Researcher: This site poses an awkward chemical problem. A greasy, aromatic-rich helical surface lies beside a strand edge with exposed polar backbone, and both acidic and basic side chains ring the area. A binder has to cover the grease without stranding the polar groups or pairing like charges. The target is a bacterial nucleotidyltransferase, and the starting point is a 65-residue minibinder.

Target sequence: MPPSIPEFDHNSVLPPHTGDPAQGSTEMSPYRCTTVELCQRFGTSPERRAILRKYLEFRRRLREAGISNGFQWLDGSFVEDIEAQENRPPKDLDLVTFFWGYDLDQVAQAKIAFPAFGGRKIAKKDYFLDHFSVDADVHPLITIEFTRYYGLLFSHNREGVWKGMLRIDLHTESDDVVALDSLAK

Starting binder: RDRRPFFDLKDFKDIVESNNIPDNPEILRRIIDQVTDFFLDGGDSEDDPELLEFIDFLKKLLRSR

The predicted pose of the binder on its target:
């Protein structure tokens, strides 16, 4: 069975797709994976594992704040072989949380309970995340435009190389526990 | 990533204004929150007077309900 996360291509990035997208039998970015698979593939250095522990803590805090319906896109140098490209570890993880199914009071209470969810600077400082969120219930056209924006923004690295990214569902607490344990060695 | 080559405030305003967004306080509040989260909180547009005017317009529209 092929891995959910494809191998890096010759540019040391995830490929934007595998095979021929026109044939309908290929995988296309964002690649669906679990946090266990993420940590197994990208937890290859102390610096990377530190970011992954904070990412898993962010997911736990988000769940505890009541937000579990949605998914996340993971992007940036963290999901590249940046060590091979630039001889340095990644400093952070680029993250977009898409969520839905909550009324305004629920969202407001979640941001009070977990300030990093609504505060990009707090997420960066405390969790090493460049985090953005999209409330998919805002309005269909606005949701489509933000999805288009992040899809385009995350499809290229800073060098303009066409690349892929990852997708992980929010409601996978058991995976997150296993993933965190795997980072402890 | 702060770069937005294909999505700016003008496009967002056009979407909101031209699609006759329902006169529903919940939708208006969600729009205000999404605009604030995307454009203000840690973004390059934090001091953009046009953005602040648009947010103020939405808040006044919400209050007129």
């Amino acid at each position: 069975m092929p891995p959910s996360i494809p191998e890096f291509d010759h540019n040391s990035v995830l490929p934007p797709h595998t095979g021929d997208p026109a044939q309908g039998s290929t995988e296309m970015s964002p690649y669906r994976c679990t946090t266990v698979e993420l940590c197994q593939r990208f937890g290859t250095s102390p610096e990377r594992r530190a970011i992954l522990r904070k990412y898993l803590e962010f997911r736990r805090r988000l769940r505890e704040a009541g937000i579990s319906n949605g998914f996340q896109w993971l992007d940036g140098s963290f999901v590249e072989d940046i060590e091979a490209q630039e001889n340095r570890p990644p400093k952070d993880l680029d993250l977009v949380t898409f969520f839905w199914g909550y009324d305004l009071d629920q969202v407001a209470q979640a941001k009070i309970a977990f300030p990093a969810f609504g505060g990009r600077k707090i997420a960066k400082k405390d969790y090493f995340l460049d985090h953005f969120s999209v409330d998919a219930d805002v309005h269909p056209l606005i949701t489509i435009e933000f999805t288009r924006y992040y899809g385009l923004l995350f499809s290229h690295n800073r060098e303009g190389v066409w690349k892929g990214m990852l997708r992980i569902d929010l409601h996978t607490e058991s995976d997150d526990v296993v993933a965190l344990d795997s980072l402890a060695k | 990533r702060d770069r937005r080559p294909f999505f700016d405030l003008k496009d967002f305003k056009d979407i909101v204004e031209s699609n006759n967004i329902p006169d529903n306080p919940e939708i208006l509040r969600r729009i205000i929150d999404q605009v604030t989260d995307f454009f203000l909180d840690g973004g390059d547009s934090e001091d953009d007077p046009e953005l602040l005017e648009f947010i103020d317009f939405l808040k006044k529209l919400l209050r007129s309900r």

Modeller: Everything I say about structure or binding is inferred by computation, not observed in an experiment. Residue numbers above 100 are the target's here; those up to 65 are the binder's. The greasy part includes L141, I142, F146, Y149, L152 and L153, the strand edge runs through F132 to D135, and the basic residues include K111, R120 and K121. The starting design is the first incumbent.

Researcher: I begin at the N-terminal loop, where R1 has no lasting contact with the target. I only have budget for variants that improve predicted binding. Does R1A qualify?

Modeller: It doesn't; predicted binding is about flat. A1 finds no lasting contact either, so there was probably little to lose. The incumbent stays.

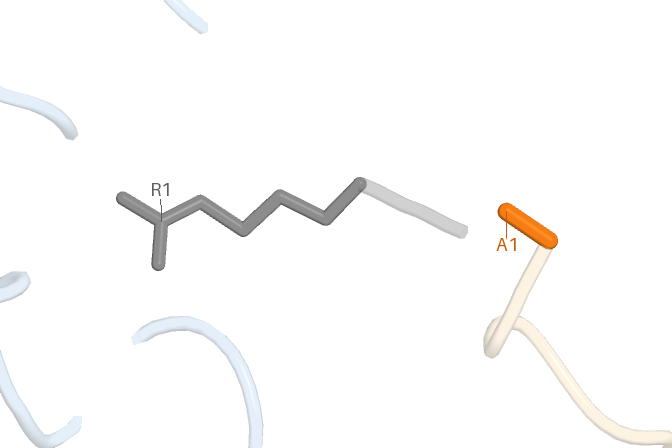
R1A, with the old binder laid onto the new pose: old side chain gray, new one orange, and no target residue close enough to be drawn in blue. The close-ups each come from a single predicted structure, whose polar contacts are dashed; a bond that most other predictions lack is treated as absent in the text.

Researcher: F38, on the binder's second helix, lies against the target's F146, Y149 and Y150. So if I introduce F38N, does predicted binding go down?

Modeller: No, it goes up, by a large margin. N38 contacts F132, and its side chain hydrogen-bonds to the backbone of S133 and to Y150. My inference is that a small polar side chain suits this strand edge, offering hydrogen bonds that phenylalanine cannot. This mutant becomes the incumbent.

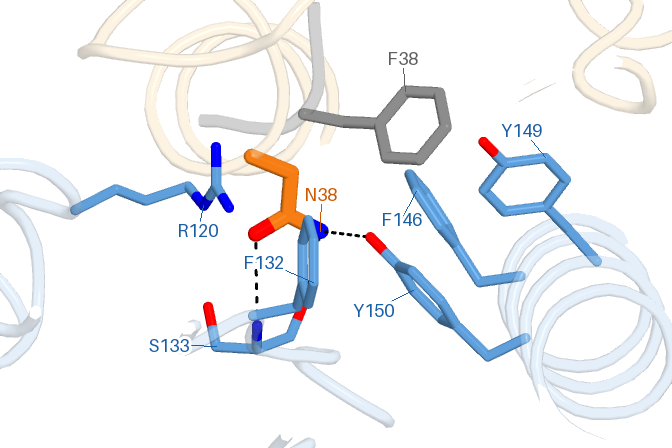
F38N beside the target's F132, S133, F146, Y149 and Y150.

Researcher: Back in the N-terminal loop, R4 only grazes Y149. Does R4V compromise recognition of the target?

Modeller: No, predicted recognition is essentially unaffected. V4 grazes Y149 and L153, a contact as slight as the old one, which probably explains the small effect. The incumbent stays.

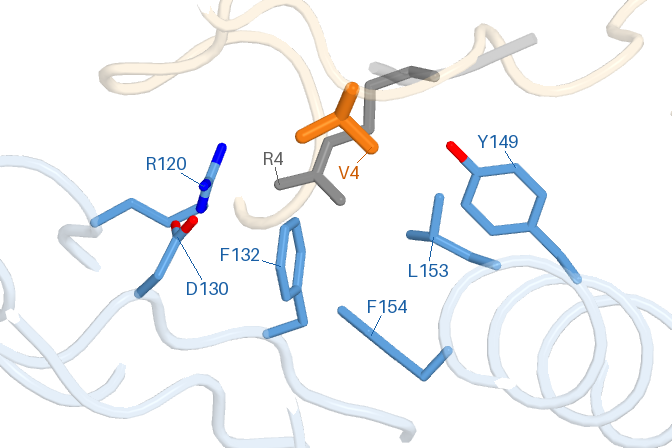
R4V near the target's D130, Y149, L153 and F154.

Researcher: Next, a double mutant: N38E with E46D. N38 makes the contacts you just described, and E46, in the loop after helix 2, forms a salt bridge with the target's K121. I only have budget for improvements. Does the pair qualify?

Modeller: It doesn't; predicted binding falls steeply. Neither new residue is placed reliably in the model, so there are no contacts to explain the drop, and the two substitutions can't be separated. The incumbent stays.

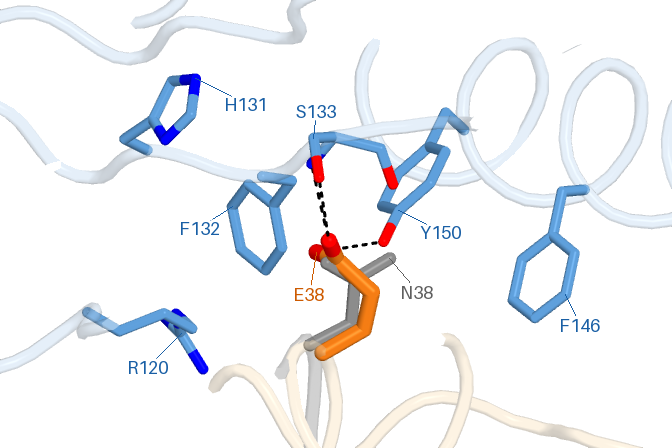
N38E with the target's F132, S133, F146 and Y150 drawn.

Researcher: Then N38Q with D41I. D41, just past helix 2, touches G119, and its side chain hydrogen-bonds to the backbone of R120. If I introduce both, does predicted binding go down?

Modeller: Yes, it drops a long way. Q38 keeps the hydrogen bonds to the S133 backbone and Y150, but I41 only rests on K121, and E46 loses its salt bridge with K121. Swapping an acid for a greasy residue beside R120 and K121 may be part of the cost, though glutamine's extra length could matter too. The incumbent stays.

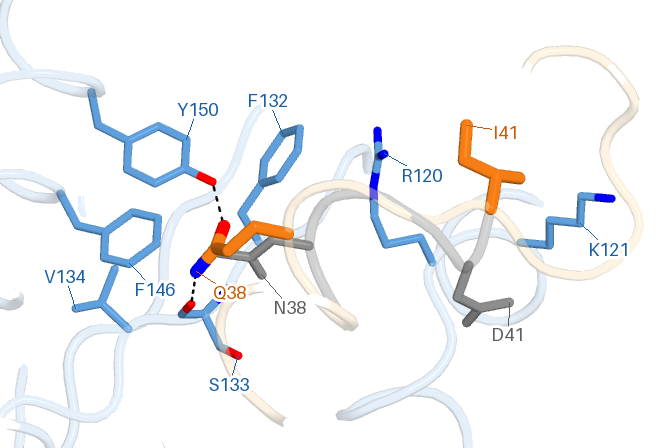
N38Q and D41I near the target's R120, K121, S133, F146 and Y150.

Researcher: Q34, in the middle of helix 2, contacts V134 and F146, and its side chain hydrogen-bonds to the backbone of D135. Does Q34E compromise recognition?

Modeller: Yes, predicted recognition is compromised. E34 keeps all of those contacts, so they don't explain the loss. A likely reason is the added negative charge so near the acidic D135. The incumbent stays.

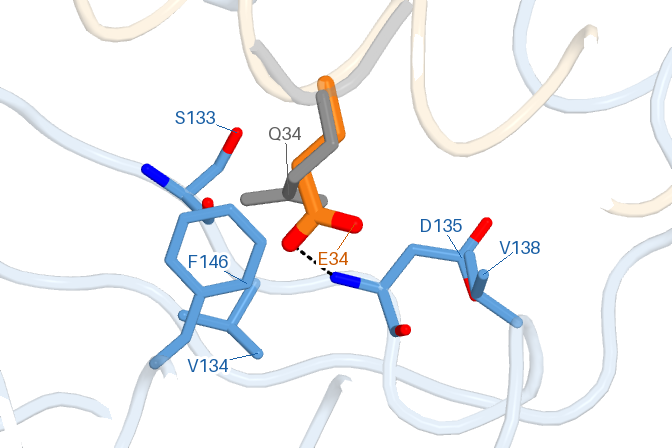
Q34E beside the target's V134, D135 and F146.

Researcher: Now I15R with R30Q. I15, on helix 1, packs against L141, I142 and E145. R30, on helix 2, forms a salt bridge with D135, hydrogen-bonds to the backbone of Y102, and touches L104, D137 and V138. Does this pair qualify as an improvement?

Modeller: It doesn't; predicted binding goes down. R15 reaches E145 but also sits near the like-charged R148, while Q30 keeps only L104 and V138. Both changes look unfavorable on charge, though their shares can't be divided. The incumbent stays.

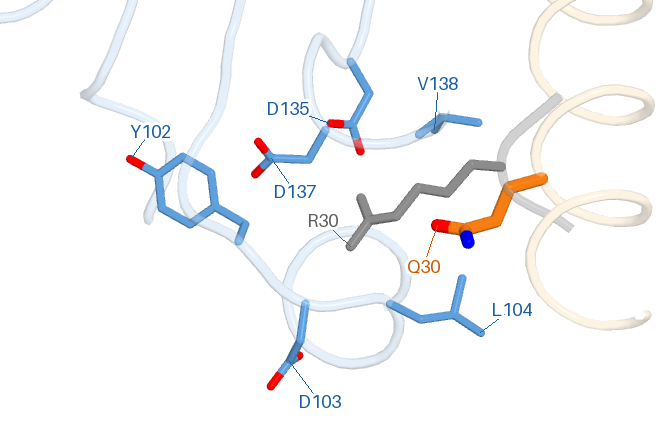
R30Q near the target's Y102, L104, D135, D137 and V138.

Researcher: Two conservative swaps next, F6L and I21L. F6, in the N-terminal loop, touches Y149; I21, in the loop between the helices, touches H139. If I introduce both, does predicted binding go down?

Modeller: No, it holds about steady. L6 still touches Y149, and L21 touches H139 and I142. Greasy side chains replace greasy side chains, which probably accounts for the small effect. The incumbent stays.

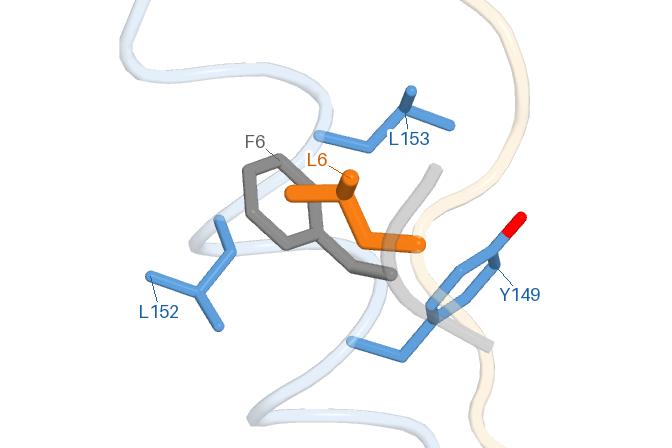
F6L near the target's Y149, L152 and L153.

Researcher: R3P with Q34I. R3, in the N-terminal loop, has a salt bridge with D130, and Q34 has the contacts we covered. Does giving up both sets of polar interactions compromise recognition?

Modeller: No, predicted recognition improves. P3 only brushes R158 and G160. I34 still packs on V134 and F146, without the hydrogen bond, and N38's backbone now hydrogen-bonds to R120. A greasy residue plausibly suits the V134 and F146 surface, but the pair doesn't show which substitution helps. This mutant becomes the incumbent.

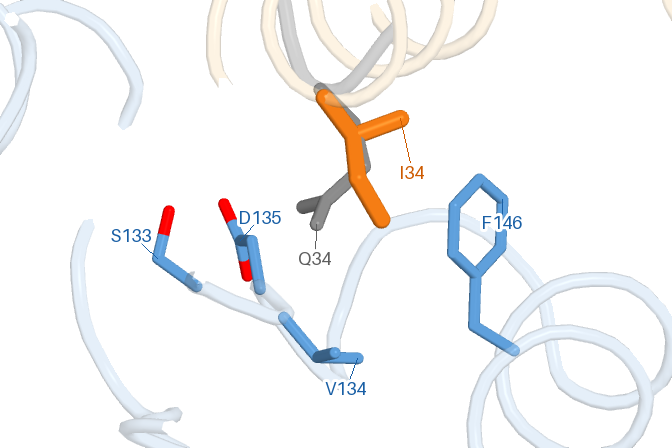
Q34I beside the target's S133, V134, D135 and F146.

Researcher: F7W with R30A. F7, in the N-terminal loop, packs on F146 and Y149, and R30 still holds D135 and the Y102 backbone. Does this double mutant qualify?

Modeller: It doesn't; predicted binding falls by a large margin. W7 keeps Y149 but not F146, and A30 keeps only L104 and V138. Loss of the positive charge facing D135 is a plausible contributor, but the tryptophan may share the blame. The incumbent stays.

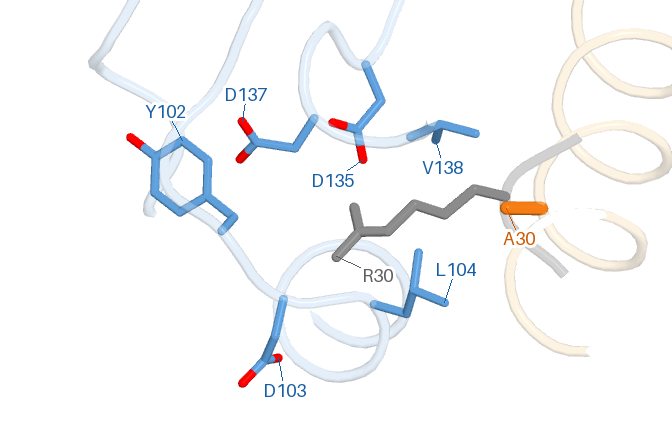
R30A near the target's Y102, L104, D135, D137 and V138.

Researcher: P5I with I31T. P5, in the N-terminal loop, packs on L152 and L153; I31, on helix 2, packs on V138 and I142. If I introduce both, does predicted binding go down?

Modeller: No, it goes up. I5 keeps both leucines and adds Y149, while T31 keeps only I142. Elsewhere, D8 gains a salt bridge with R148. Extra greasy contact from I5 may help, though the two effects aren't separated here. This mutant becomes the incumbent.

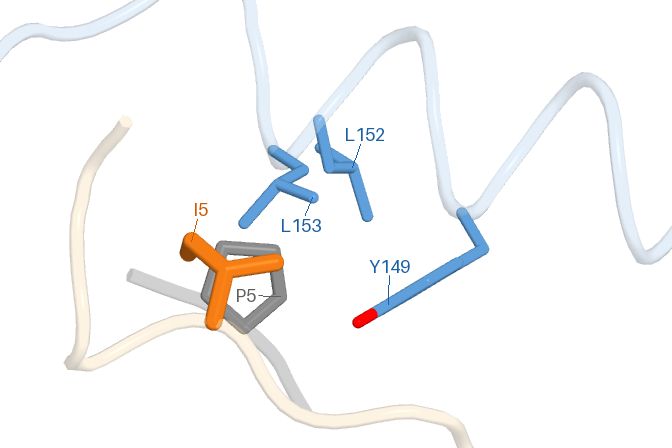
P5I against the target's Y149, L152 and L153.

Researcher: F7Y with I27N. F7 still packs on F146 and Y149, and I27, on helix 2, packs on H139. Does the pair compromise recognition?

Modeller: Yes, predicted recognition is badly compromised. Y7 keeps only Y149, N27 shifts to V138, and the D8 salt bridge with R148 disappears. Both substitutions add polarity where greasy side chains had been packing, which may be the cause. The incumbent stays.

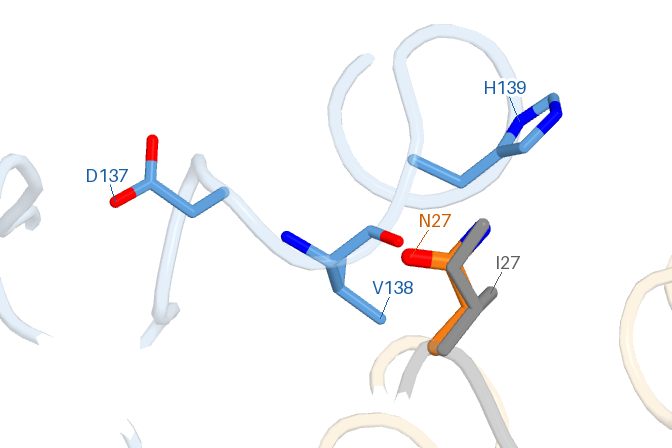
I27N near the target's D137, V138 and H139.

Researcher: T31 now touches just I142. I only have budget for improvements, so does T31L qualify?

Modeller: It doesn't; predicted binding goes down. L31 touches I142 and F146, so its own contacts don't explain the loss. Its larger size may disturb the fit, since P3 loses R158 and D8 loses R148. The incumbent stays.

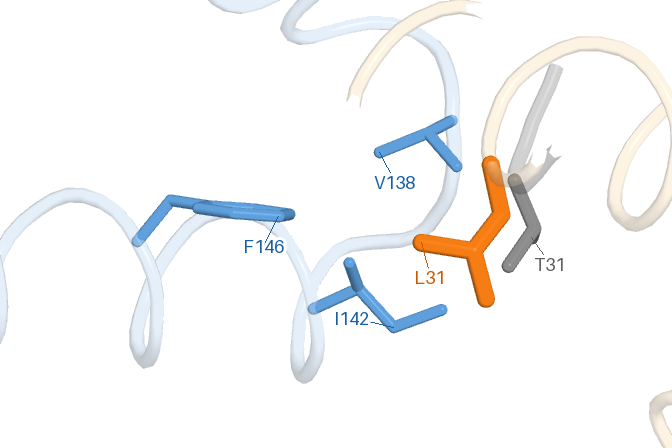
T31L near the target's V138, I142 and F146.

Researcher: F7 again, by itself this time, and still on F146 and Y149. If I introduce F7D, does predicted binding go down?

Modeller: Yes, it drops sharply. D7 has no lasting contact with the target. A charged side chain is probably a poor replacement for an aromatic one against F146 and Y149. The incumbent stays.

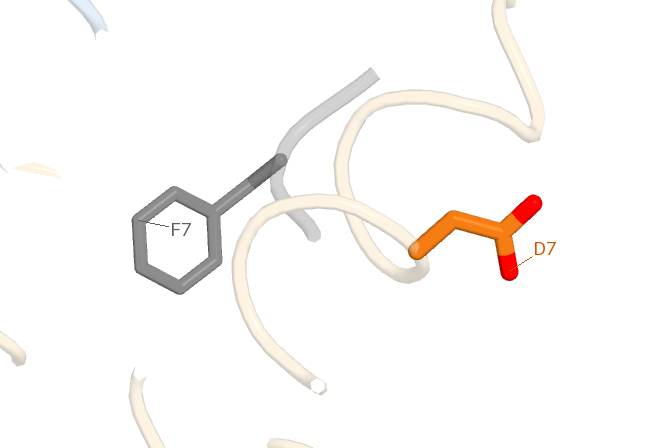
F7D, with the old binder laid onto the new pose; no target residue is close enough to be drawn.

Researcher: I34 now packs on V134, V138 and F146. Does I34P compromise recognition?

Modeller: Yes, severely, by prediction. The model doesn't place P34 reliably, so no new contacts can be read. Proline generally disrupts the middle of a helix, which is the likely reason. The incumbent stays.

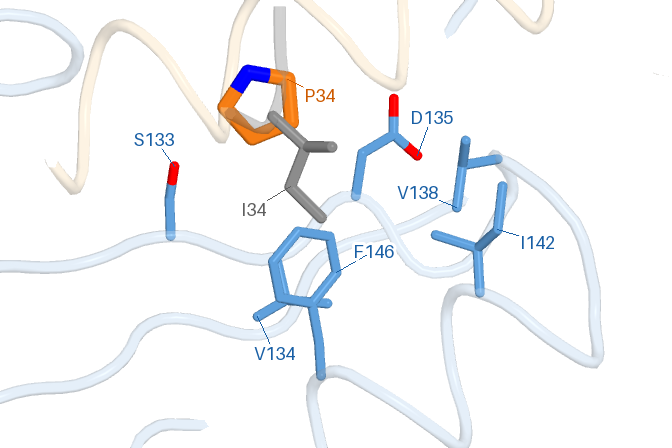
I34P with the target's V134, V138, I142 and F146 drawn.

Researcher: F6Y with R30Q. F6 now only grazes Y149, and R30 keeps its salt bridge with D135 and its hydrogen bond to the Y102 backbone. Does this pair qualify?

Modeller: It doesn't; predicted binding falls steeply. Y6 grazes Y149 just as F6 did, whereas Q30 keeps only L104 and V138. The missing charge opposite D135 is the likelier reason, though the pair leaves that unproven. The incumbent stays.

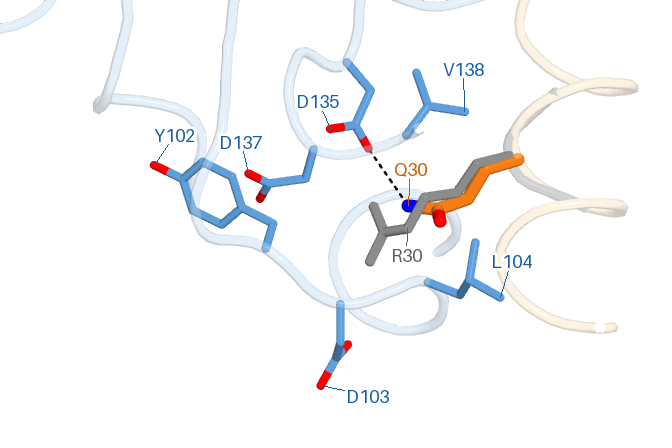
R30Q near the target's Y102, L104, D135, D137 and V138.

Researcher: F7L with D11L. F7 has its usual two aromatic partners. D11, on helix 1, forms a salt bridge with R148 but also lies close to the like-charged E145. If I introduce both, does predicted binding go down?

Modeller: Yes, it drops. L7 keeps Y149 but loses F146, and L11 barely meets E145. D8 loses its bond with R148 as well, so weaker charge pairing there may contribute. The incumbent stays.

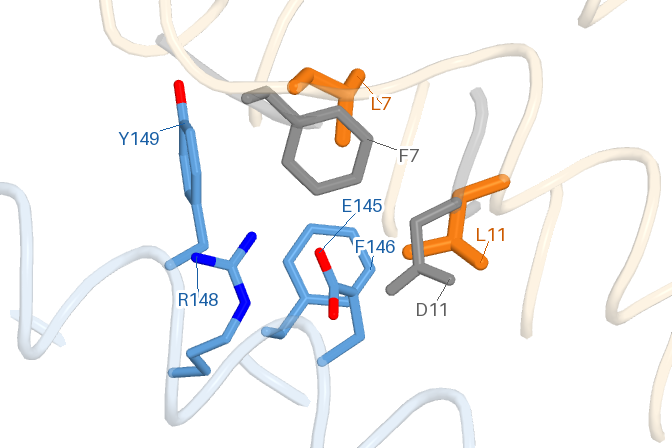
F7L and D11L near the target's E145, F146, R148 and Y149.

Researcher: And F7L without the D11 change, with F7 packing on F146 and Y149 as before: does it compromise recognition?

Modeller: Yes, predicted recognition is compromised. L7 still touches both F146 and Y149, so the loss may reflect the missing aromatic ring. D8 and D11 also lose their salt bridges with R148. The incumbent stays.

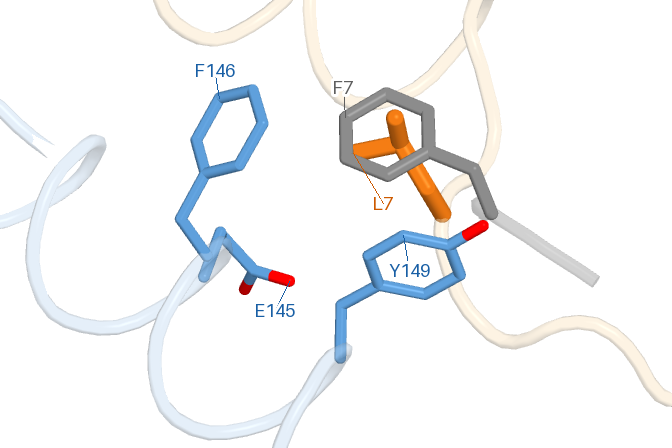
F7L beside the target's E145, F146 and Y149.

Researcher: Which design stands as the overall best, then?

Modeller: The P5I, I31T mutant, which also carries F38N, R3P and Q34I. It is predicted to bind far better than the starting design.

Best design: RDPRIFFDLKDFKDIVESNNIPDNPEILRRTIDIVTDNFLDGGDSEDDPELLEFIDFLKKLLRSR

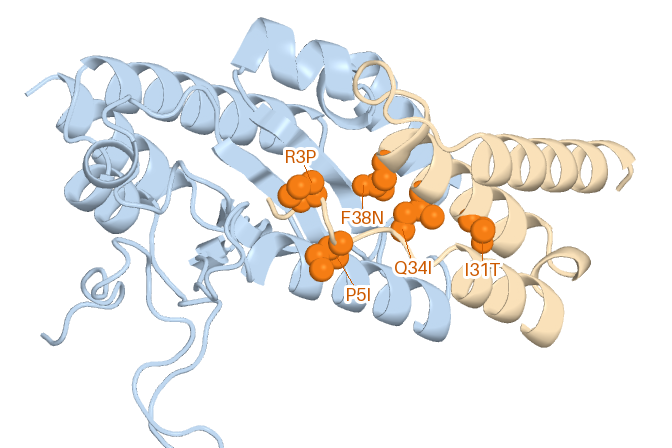
The whole complex, target pale blue and binder pale orange, with the side chains that differ from the start as orange spheres.

Researcher: What does this target want from a binder?

Modeller: The predictions favor greasy side chains over the helical surface, and above all phenylalanine at 7, against F146 and Y149. Leucine and aspartate each lose there on their own, while tyrosine and tryptophan lose only in company. Isoleucine at 5 suits Y149, L152 and L153, and at 34 it suits V134, V138 and F146, though both arrived in pairs. At 34, avoid glutamate and proline. At 31, threonine is favored over the bulkier leucine.

The strand edge favors a short polar side chain: asparagine at 38, bonding to the S133 backbone and Y150. Glutamate and glutamine fare much worse there, but always alongside another change.

For charge, the predictions favor arginine at 30, facing D135; every mutant lacking it loses, though never as a single substitution. Acids at 8 and 11 can pair with R148, and one at 37 with K111, but 8 and 37 were never varied. Avoid putting a positive charge at 15, near R148.

Positions 4 and 6 look tolerant of greasy replacements. Position 1 did too, but R1 touched nothing when it was changed, and in the final model it pairs with D130, so that result may no longer hold.